# Mutating a minibinder against a Geobacillus AMP-binding protein

The target is an AMP-binding protein from the Geobacillus thermoleovorans group, and the sequence used here may be one domain of it.

Target sequence: MHARELIQRGAKYYANHTGVIFQGKSLTFEQVLRRSNKLANALLRMGLKKGDRVASLLSNSLQSVEIDFALLLSGLVRVPLNTRLSENEHRHMINETDAKAILFTEEFTDRVTALKPTLSSVEHYFQLNSTPNHSWILSLEQAC

Starting 76-residue minibinder: DDDDDDERLYLILFIILILLALQRLLNSDEDAVITFIFPDGSTITLKQDKDSPYVDVYFKNPDGDVVGYVRLRKNQ

This is the structural model for those sequences.
């Protein structure tokens, strides 16, 4: 397996000569890969397994893009929820996919709280960007 | 050989990152401008204006010339 050597050789050249700029912040591809792997490991440590469906209701940021990448790298199945949809449409998509977890940025906490009583498959609720106000919500940043 | 395969793998992963970012913009309605920079200095820029039904994709060469443009309709 060349994974470690691959990271060292490829990251030295390609990852540092490629980059992402979002809203005035920039990261090299090496930084994105490192941060995404950290997120992927945290999700797996918290009880998610390859093949589990993970819904996401996130505002746009470098972090949300990194989360999508982390879900892909860990073998979790992405269920990206369109933020423009109604509560009923979100409920339908989450239940139709049998999602095991939902990841959401803090501005969607009220939406997810309203959904919770009707989501029979969701076992994990992970919030981003601030400390959760509810015992049933875990902070993904603190789990890293 | 192995070095060429490694370089190809990292480029593929970077393209996947771009596609994931595009999918996210298609499922949202927020102002966003995301620029991906390749080793040769060429770029891909994804642009979303709030309340527009579109996400715009700009391809520029290393000199900064627009060499490609795609306009995609947002989901729903």
């Amino acid at each position: 397996m060349h994974a470690r050597e691959l990271i060292q050789r490829g990251a030295k050249y390609y990852a540092n000569h490629t980059g992402v700029i979002f809203q005035g912040k920039s990261l090299t591809f090496e930084q994105v890969l490192r941060r995404s792997n950290k997120l992927a490991n945290a999700l797996l440590r918290m009880g998610l397994k390859k093949g589990d469906r993970v819904a996401s209701l996130l505002s746009n940021s470098l972090q949300s893009v990194e989360i999508d990448f982390a879900l892909l790298l860990s073998g979790l199945v992405r269920v990206p929820l369109n933020t423009r949809l109604s509560e009923n449409e979100h409920r339908h998509m989450i239940n139709e996919t049998d999602a095991k977890a939902i990841l959401f940025t803090e501005e969607f906490t009220d939406r997810v709280t309203a959904l919770k009583p009707t989501l029979s498959s969701v076992e994990h609720y992970f919030q981003l960007n601030s400390t959760p106000n509810h015992s049933w919500i875990l902070s993904l940043e603190q789990a890293c | 050989d192995d070095d060429d395969d490694d370089e190809r793998l990292y480029l593929i992963l970077f393209i996947i990152l771009i596609l994931l970012a595009l999918q996210r913009l298609l499922n949202s309605d927020e102002d966003a401008v995301i620029t991906f920079i390749f080793p040769d200095g060429s770029t891909i820029t994804l642009k979303q204006d709030k309340d527009s039904p579109y996400v715009d994709v700009y391809f520029k060469n290393p000199d900064g010339d627009v060499v490609g443009y795609v306009r995609l309709r947002k989901n729903q």

The binder's first helix lies across the target's F29, V32, V65 and F69, then passes its charged D68 and R78. The binder's first strand pairs with the target's G19 and I21, and the loop between helix and strand meets the target's N60 and R84.

All structures here are computed, and every statement about binding rests on a prediction, with nothing measured. Each trial mutates the incumbent, the best design so far, and is compared with it.

## Trial 1: L17R

The binder's L17, midway along the helix, rests against the target's F29, V32, V65 and F69. If L17R is applied, predicted binding falls sharply.

The model no longer places the binder with confidence, so there are no new contacts to read. Arginine probably brings a charge into a hydrophobic patch that cannot compensate for the water it must shed. The starting design remains the incumbent.

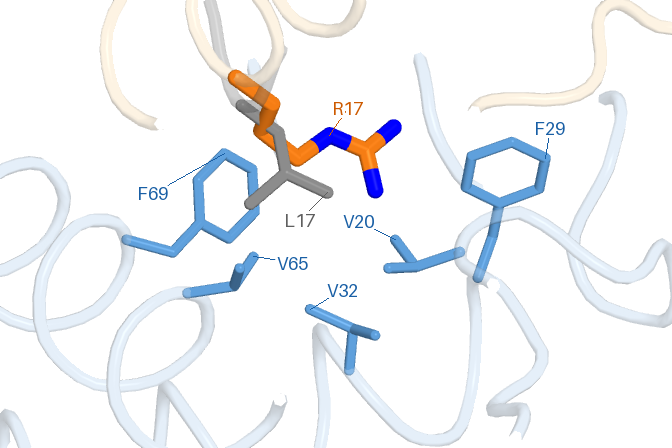
L17R beside the target's F29, V32, V65 and F69, with the old side chain gray, the new one orange and target residues blue. Throughout, dashed lines are the polar contacts of just the one model drawn; only those that persist from model to model count as bonds in the text.

## Trial 2: I37L

The binder's strand residue I37 forms a backbone hydrogen bond with the target's G19 and packs against its I21. Comparing I37L with the incumbent, predicted binding is roughly a tie.

Leucine keeps the hydrogen bond and gives up the packing. This suggests that strand pairing matters more here than the exact shape of the side chain. The mutation is not kept.

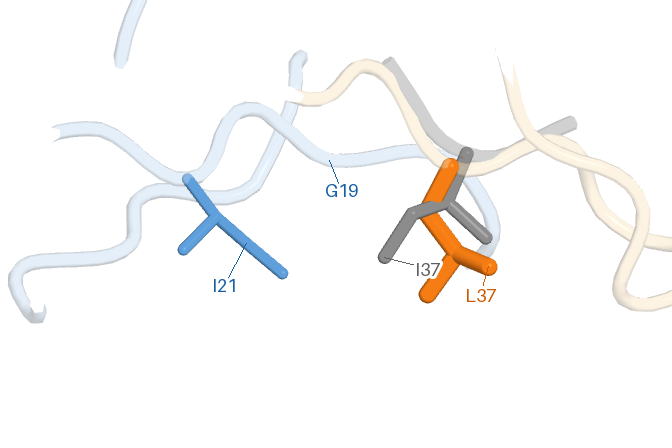
I37L with the target's G19 and I21.

## Trial 3: D6I

Near the start of the helix, the binder's D6 makes a salt bridge with the target's R9. The D6I variant gains predicted affinity.

Isoleucine packs against the target's I7 and A11, while the binder's Y10 shifts from the target's G10 toward A15. A salt bridge near the rim competes with water, so covering nonpolar surface may be worth more. D6I becomes the incumbent.

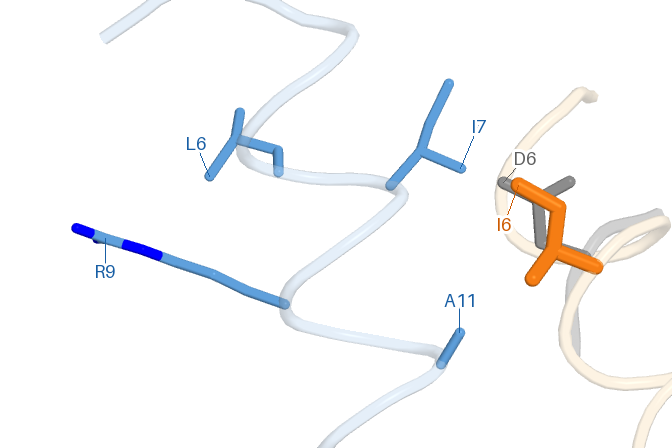
D6I with the target's L6, I7, R9 and A11.

## Trial 4: F14L + D29L

The binder's helical F14 touches the target's T18 and F29, and its loop residue D29 lies against the target's R84. For the F14L + D29L variant, the interface is predicted to bind far worse.

No reliable pose emerges. One mutation shrinks an aromatic side chain and the other removes a negative charge beside an arginine, and either could contribute. Both are discarded.

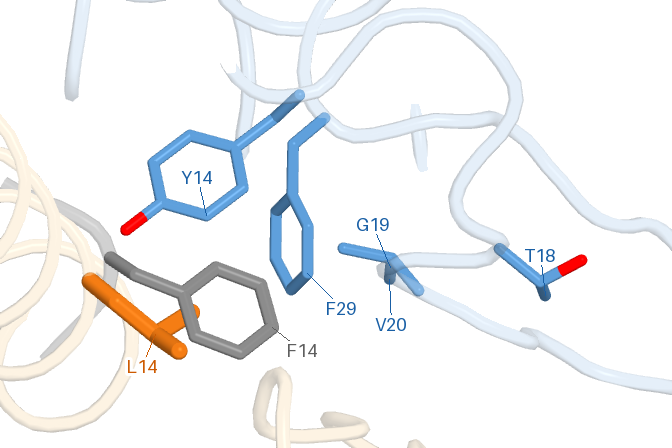
F14L with the target's Y14, T18 and F29.

## Trial 5: L17E + A21F

The binder's L17 sits on the hydrophobic patch, and A21, one helical turn later, touches the target's V65. L17E + A21F is predicted to strongly disfavor complex formation.

Glutamate loses the target's F29 and V32 and comes close to the like charge of its D68. Phenylalanine reaches the target's N60 as well as V65. Together with L17R, this suggests that position 17 resists either charge, although the bulk of A21F may also count. Neither mutation is kept.

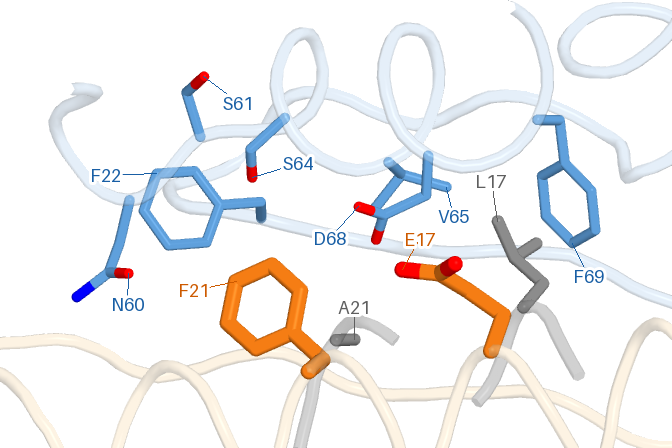
L17E + A21F with the target's N60, V65, D68 and F69.

## Trial 6: S28Y + F38L

The binder's loop residue S28 hydrogen-bonds to the target's N60, while its strand residue F38 only grazes the target's Y14, H17 and T18. If S28Y + F38L is applied, binding is expected to go down.

Tyrosine leaves N60 to pack against the target's L81 and N82 and hydrogen-bond to the L81 backbone. Leucine remains marginal to the interface. The lost serine bond may matter, or F38 may support the binder's own fold, but the contacts do not settle it. The incumbent stays.

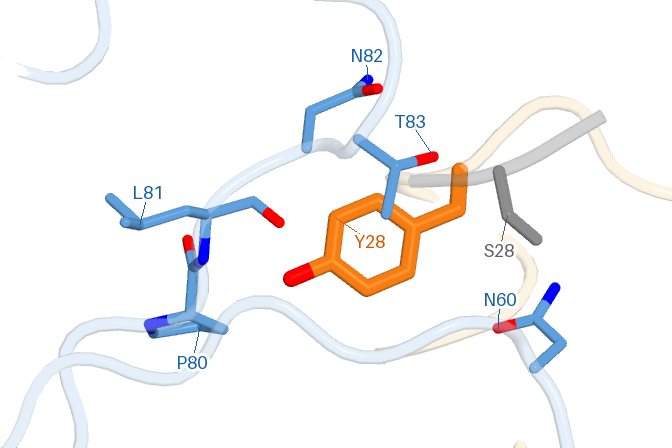
S28Y with the target's N60, L81 and N82.

## Trial 7: L13F + R24D

On the binder's helix, L13 packs against the target's F29 and F69. The binder's R24 forms a salt bridge with the target's D68 and hydrogen bonds to its S64 and L58 backbone. Between L13F + R24D and the incumbent, the predicted advantage goes to the incumbent.

Phenylalanine trades the target's F29 for I7. Aspartate finds a salt bridge with the target's R78, but it sits near D68 and loses the arginine's hydrogen bonds. That repulsion is a plausible cost, though L13F may share the responsibility. The pair is dropped.

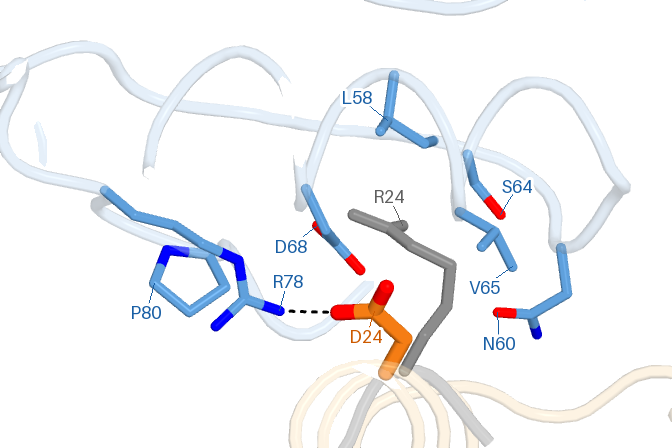
R24D with the target's L58, S64, D68 and R78.

## Trial 8: F14L + D29N

The binder's F14, against the target's T18 and F29, and D29, against its R84, change together again. The F14L + D29N variant loses a great deal of predicted affinity.

Leucine only brushes the target's F29, and the binder's L17 loses that residue too. Asparagine still touches the target's R84 but has no charge. As in trial 4, looser packing and the lost negative charge cannot be told apart. The incumbent is unchanged.

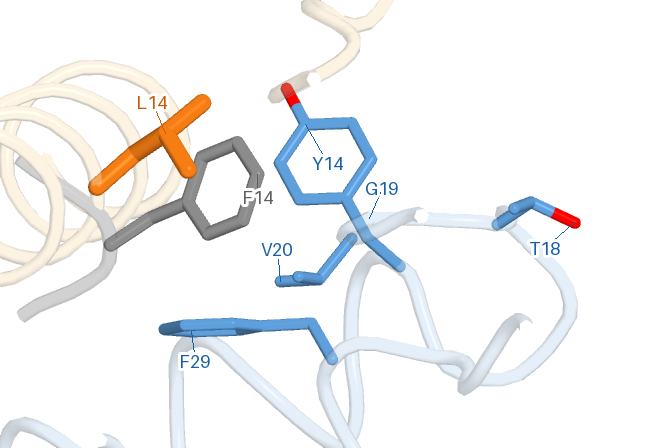
F14L with the target's T18, G19 and F29.

## Trial 9: I16R + F36L

The binder's helical I16 contacts the target's F69, and its strand residue F36 contacts the target's V20. For I16R + F36L, the modelled interface binds much worse.

Arginine moves to the target's L72, and the binder's L13 also loses F69. Leucine still reaches V20. Weaker coverage of F69 is one possible cause, and the smaller side chain at 36 is another. Neither mutation goes forward.

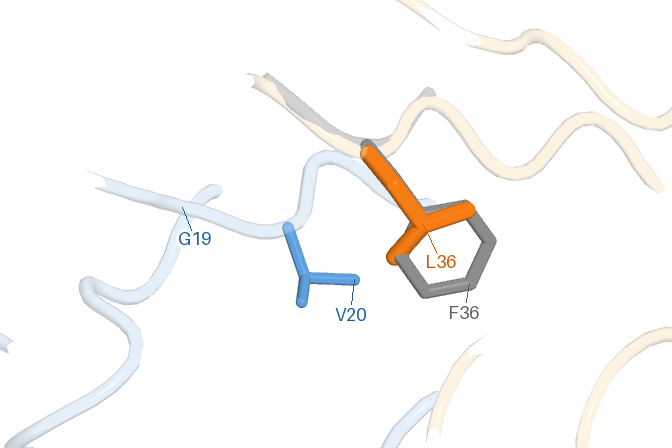
F36L with the target's G19 and V20.

## Trial 10: L20E

The binder's L20 lies where the helix meets the target's D68, F69 and R78. L20E likely disfavors complex formation, according to the prediction.

Glutamate forms a salt bridge with R78 but gives up the leucine's packing. The position appears to value nonpolar contact over an ion pair, and the target's nearby D68 may make an acid less welcome. The incumbent keeps L20.

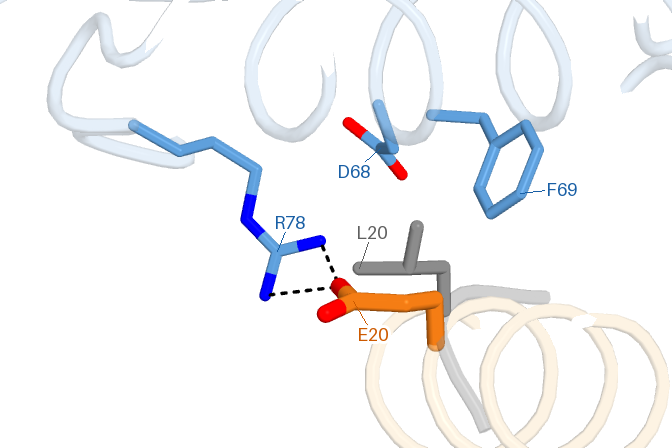
L20E with the target's D68, F69 and R78.

## Trial 11: L13I + P39N

The binder's L13 touches the target's F29 and F69, and P39, just beyond the strand, rests on the target's Y14 and T18. If L13I + P39N is applied, computed binding drops steeply.

Isoleucine keeps both contacts and adds the target's I7, whereas asparagine leaves Y14 and T18 for H17. Losing proline's packing and rigidity may be costly, but isoleucine's branching could also disturb the helix. Both are set aside.

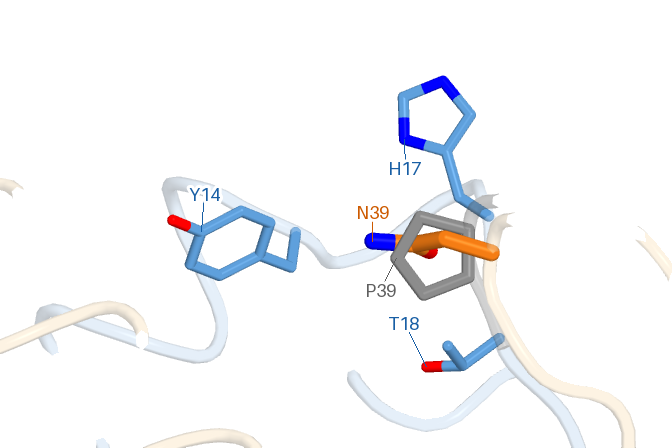
P39N with the target's Y14, H17 and T18.

## Trial 12: F14V + L20K

The binder's F14 covers the target's T18 and F29, and L20 meets its D68, F69 and R78. Against F14V + L20K, the incumbent holds a large predicted advantage.

The variant cannot be confidently positioned on the target. Valine is much smaller than phenylalanine, and lysine would put a positive charge near the target's R78. Either could unsettle the helix, and neither is kept.

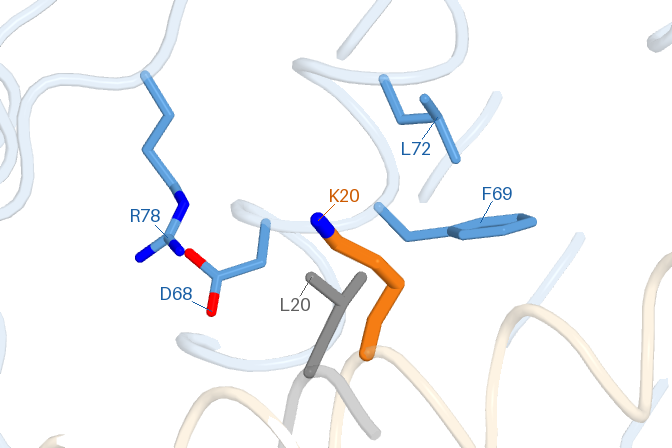
L20K with the target's D68, F69 and R78.

## Trial 13: Q23D

Toward the end of the helix, the binder's Q23 hydrogen-bonds to the target's R78. The Q23D variant roughly keeps its predicted affinity.

Aspartate turns the hydrogen bond into a salt bridge, while the binder's R24 loses its bond to the target's L58 backbone. These changes may offset each other. The incumbent retains Q23.

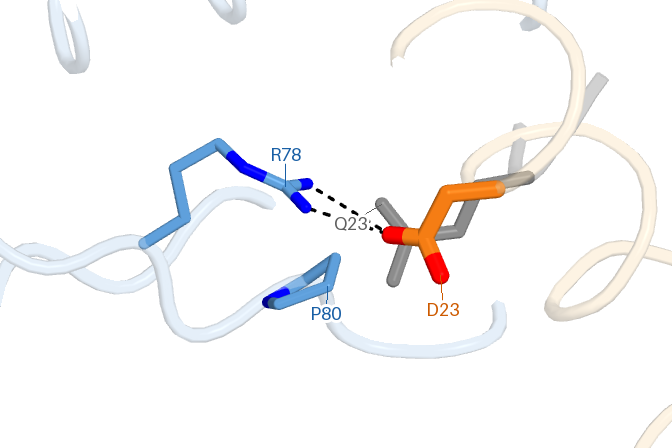
Q23D with the target's R78 and P80.

## Trial 14: L20M + I34Y

The binder's L20 packs against the target's D68, F69 and R78, and its strand residue I34 touches the target's F22. For L20M + I34Y, the interface is predicted to bind better.

Methionine preserves the leucine's contacts. Tyrosine keeps F22, extends to the target's N60, S61 and V65, and hydrogen-bonds to its S64 and S61 backbone. A ring tipped with a hydroxyl seems well suited to this partly polar spot, although neither mutation is tested alone. Both join D6I in the new incumbent.

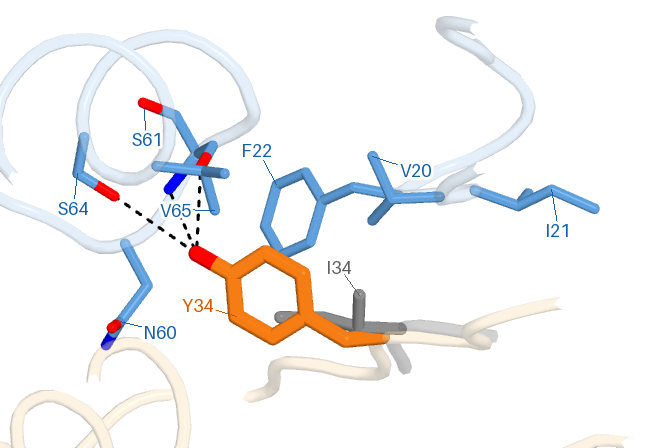
I34Y with the target's F22, N60, S61, S64 and V65.

## Trial 15: E7K + F14L

In this incumbent, the binder's E7 has no stable target contact, and F14 packs against the target's T18, G19 and F29. E7K + F14L is predicted to leave complex formation largely unaffected.

Leucine retains only F29. Lysine and the binder's D3 reach the target's Y13, and the binder's D2 pairs with the target's R9. F14L is therefore tolerable in some settings. New contacts or the changed incumbent may compensate, or the D29 mutations may have driven the losses in trials 4 and 8. The pair is not adopted.

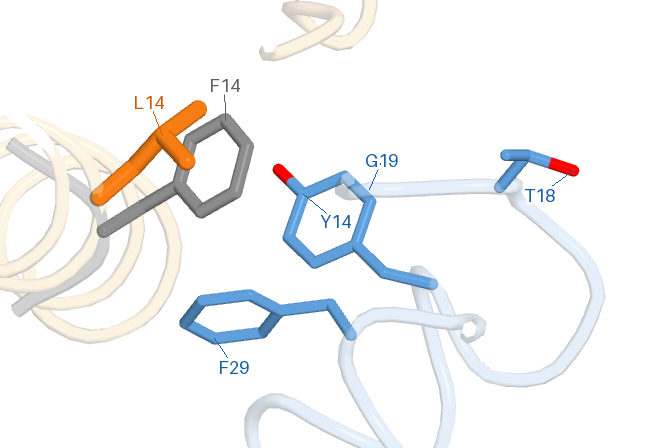
F14L with the target's Y14, T18, G19 and F29.

## Trial 16: L26I + Y34H

The backbone of the binder's helical L26 hydrogen-bonds to the target's R84, and Y34 spans the target's F22, N60, S61, S64 and V65. If L26I + Y34H is applied, predicted binding goes down sharply.

Isoleucine keeps the backbone bond. Histidine touches only F22 and S61 and loses the tyrosine's hydrogen bonds, perhaps because it is shorter and more polar. This points toward position 34, without excluding an effect of L26I on the helix. The incumbent stands.

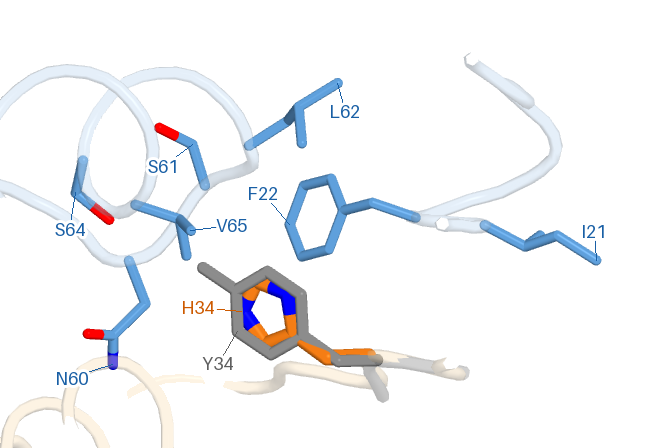
Y34H with the target's F22, N60, S61, S64 and V65.

## Trial 17: D1N

D1, at the binder's N terminus, makes no lasting contact with the target. D1N and the incumbent are about level in predicted binding.

Asparagine also stays clear of the target, which probably explains why removing the charge matters little. It is not carried forward.

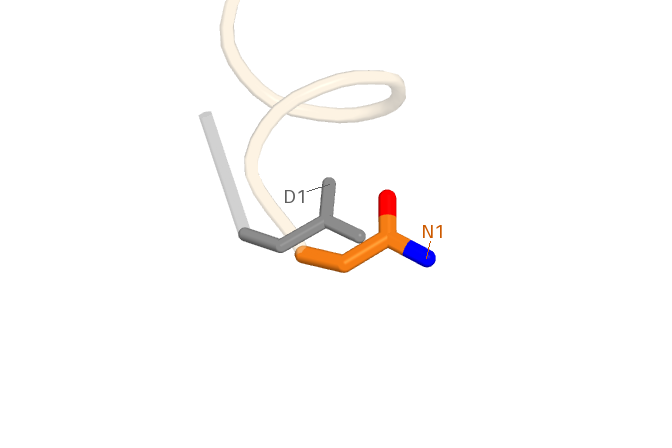
D1N, with no target residue close enough to be drawn.

## The final design

The best design is the trial 14 variant, carrying D6I + L20M + I34Y. It is predicted to bind far better than the start, and its interface is modelled with confidence.

Final sequence: DDDDDIERLYLILFIILILMALQRLLNSDEDAVYTFIFPDGSTITLKQDKDSPYVDVYFKNPDGDVVGYVRLRKNQ

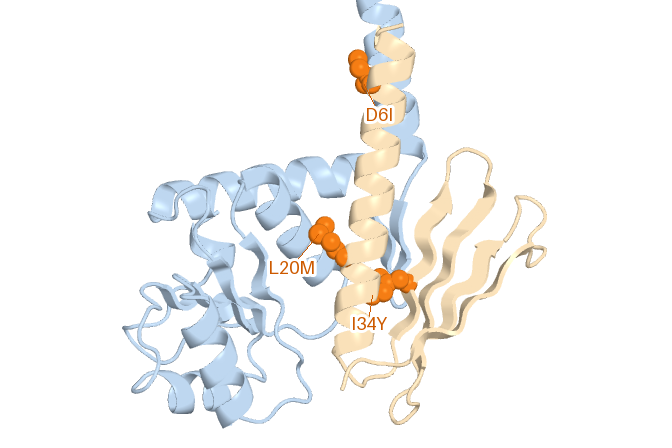
The whole final complex, with the target pale blue, the binder pale orange and the side chains that differ from the start as orange spheres.

## What this target wants from a binder

The predictions favor a hydrophobic helix face. Binder position 17 suits leucine against the target's F29, V32, V65 and F69, position 20 suits leucine or methionine, and position 6 prefers isoleucine to aspartate. Charges at 17 and 20 are best avoided, even where a salt bridge can form.

Along the strand, the predictions favor keeping the backbone pairing with the target's G19 and I21, with either isoleucine or leucine at binder position 37. Tyrosine at 34, alongside methionine at 20, supplies both packing and hydrogen bonds.

The binder's R24 facing the target's D68, S28 beside its N60 and D29 beside its R84 are sensible to retain, as are the binder's L13, I16, F36 and P39, though all were changed only in pairs. The binder's F14 can give way to leucine in at least one setting, and positions 1 and 23 accept the polar swaps tried with little predicted effect.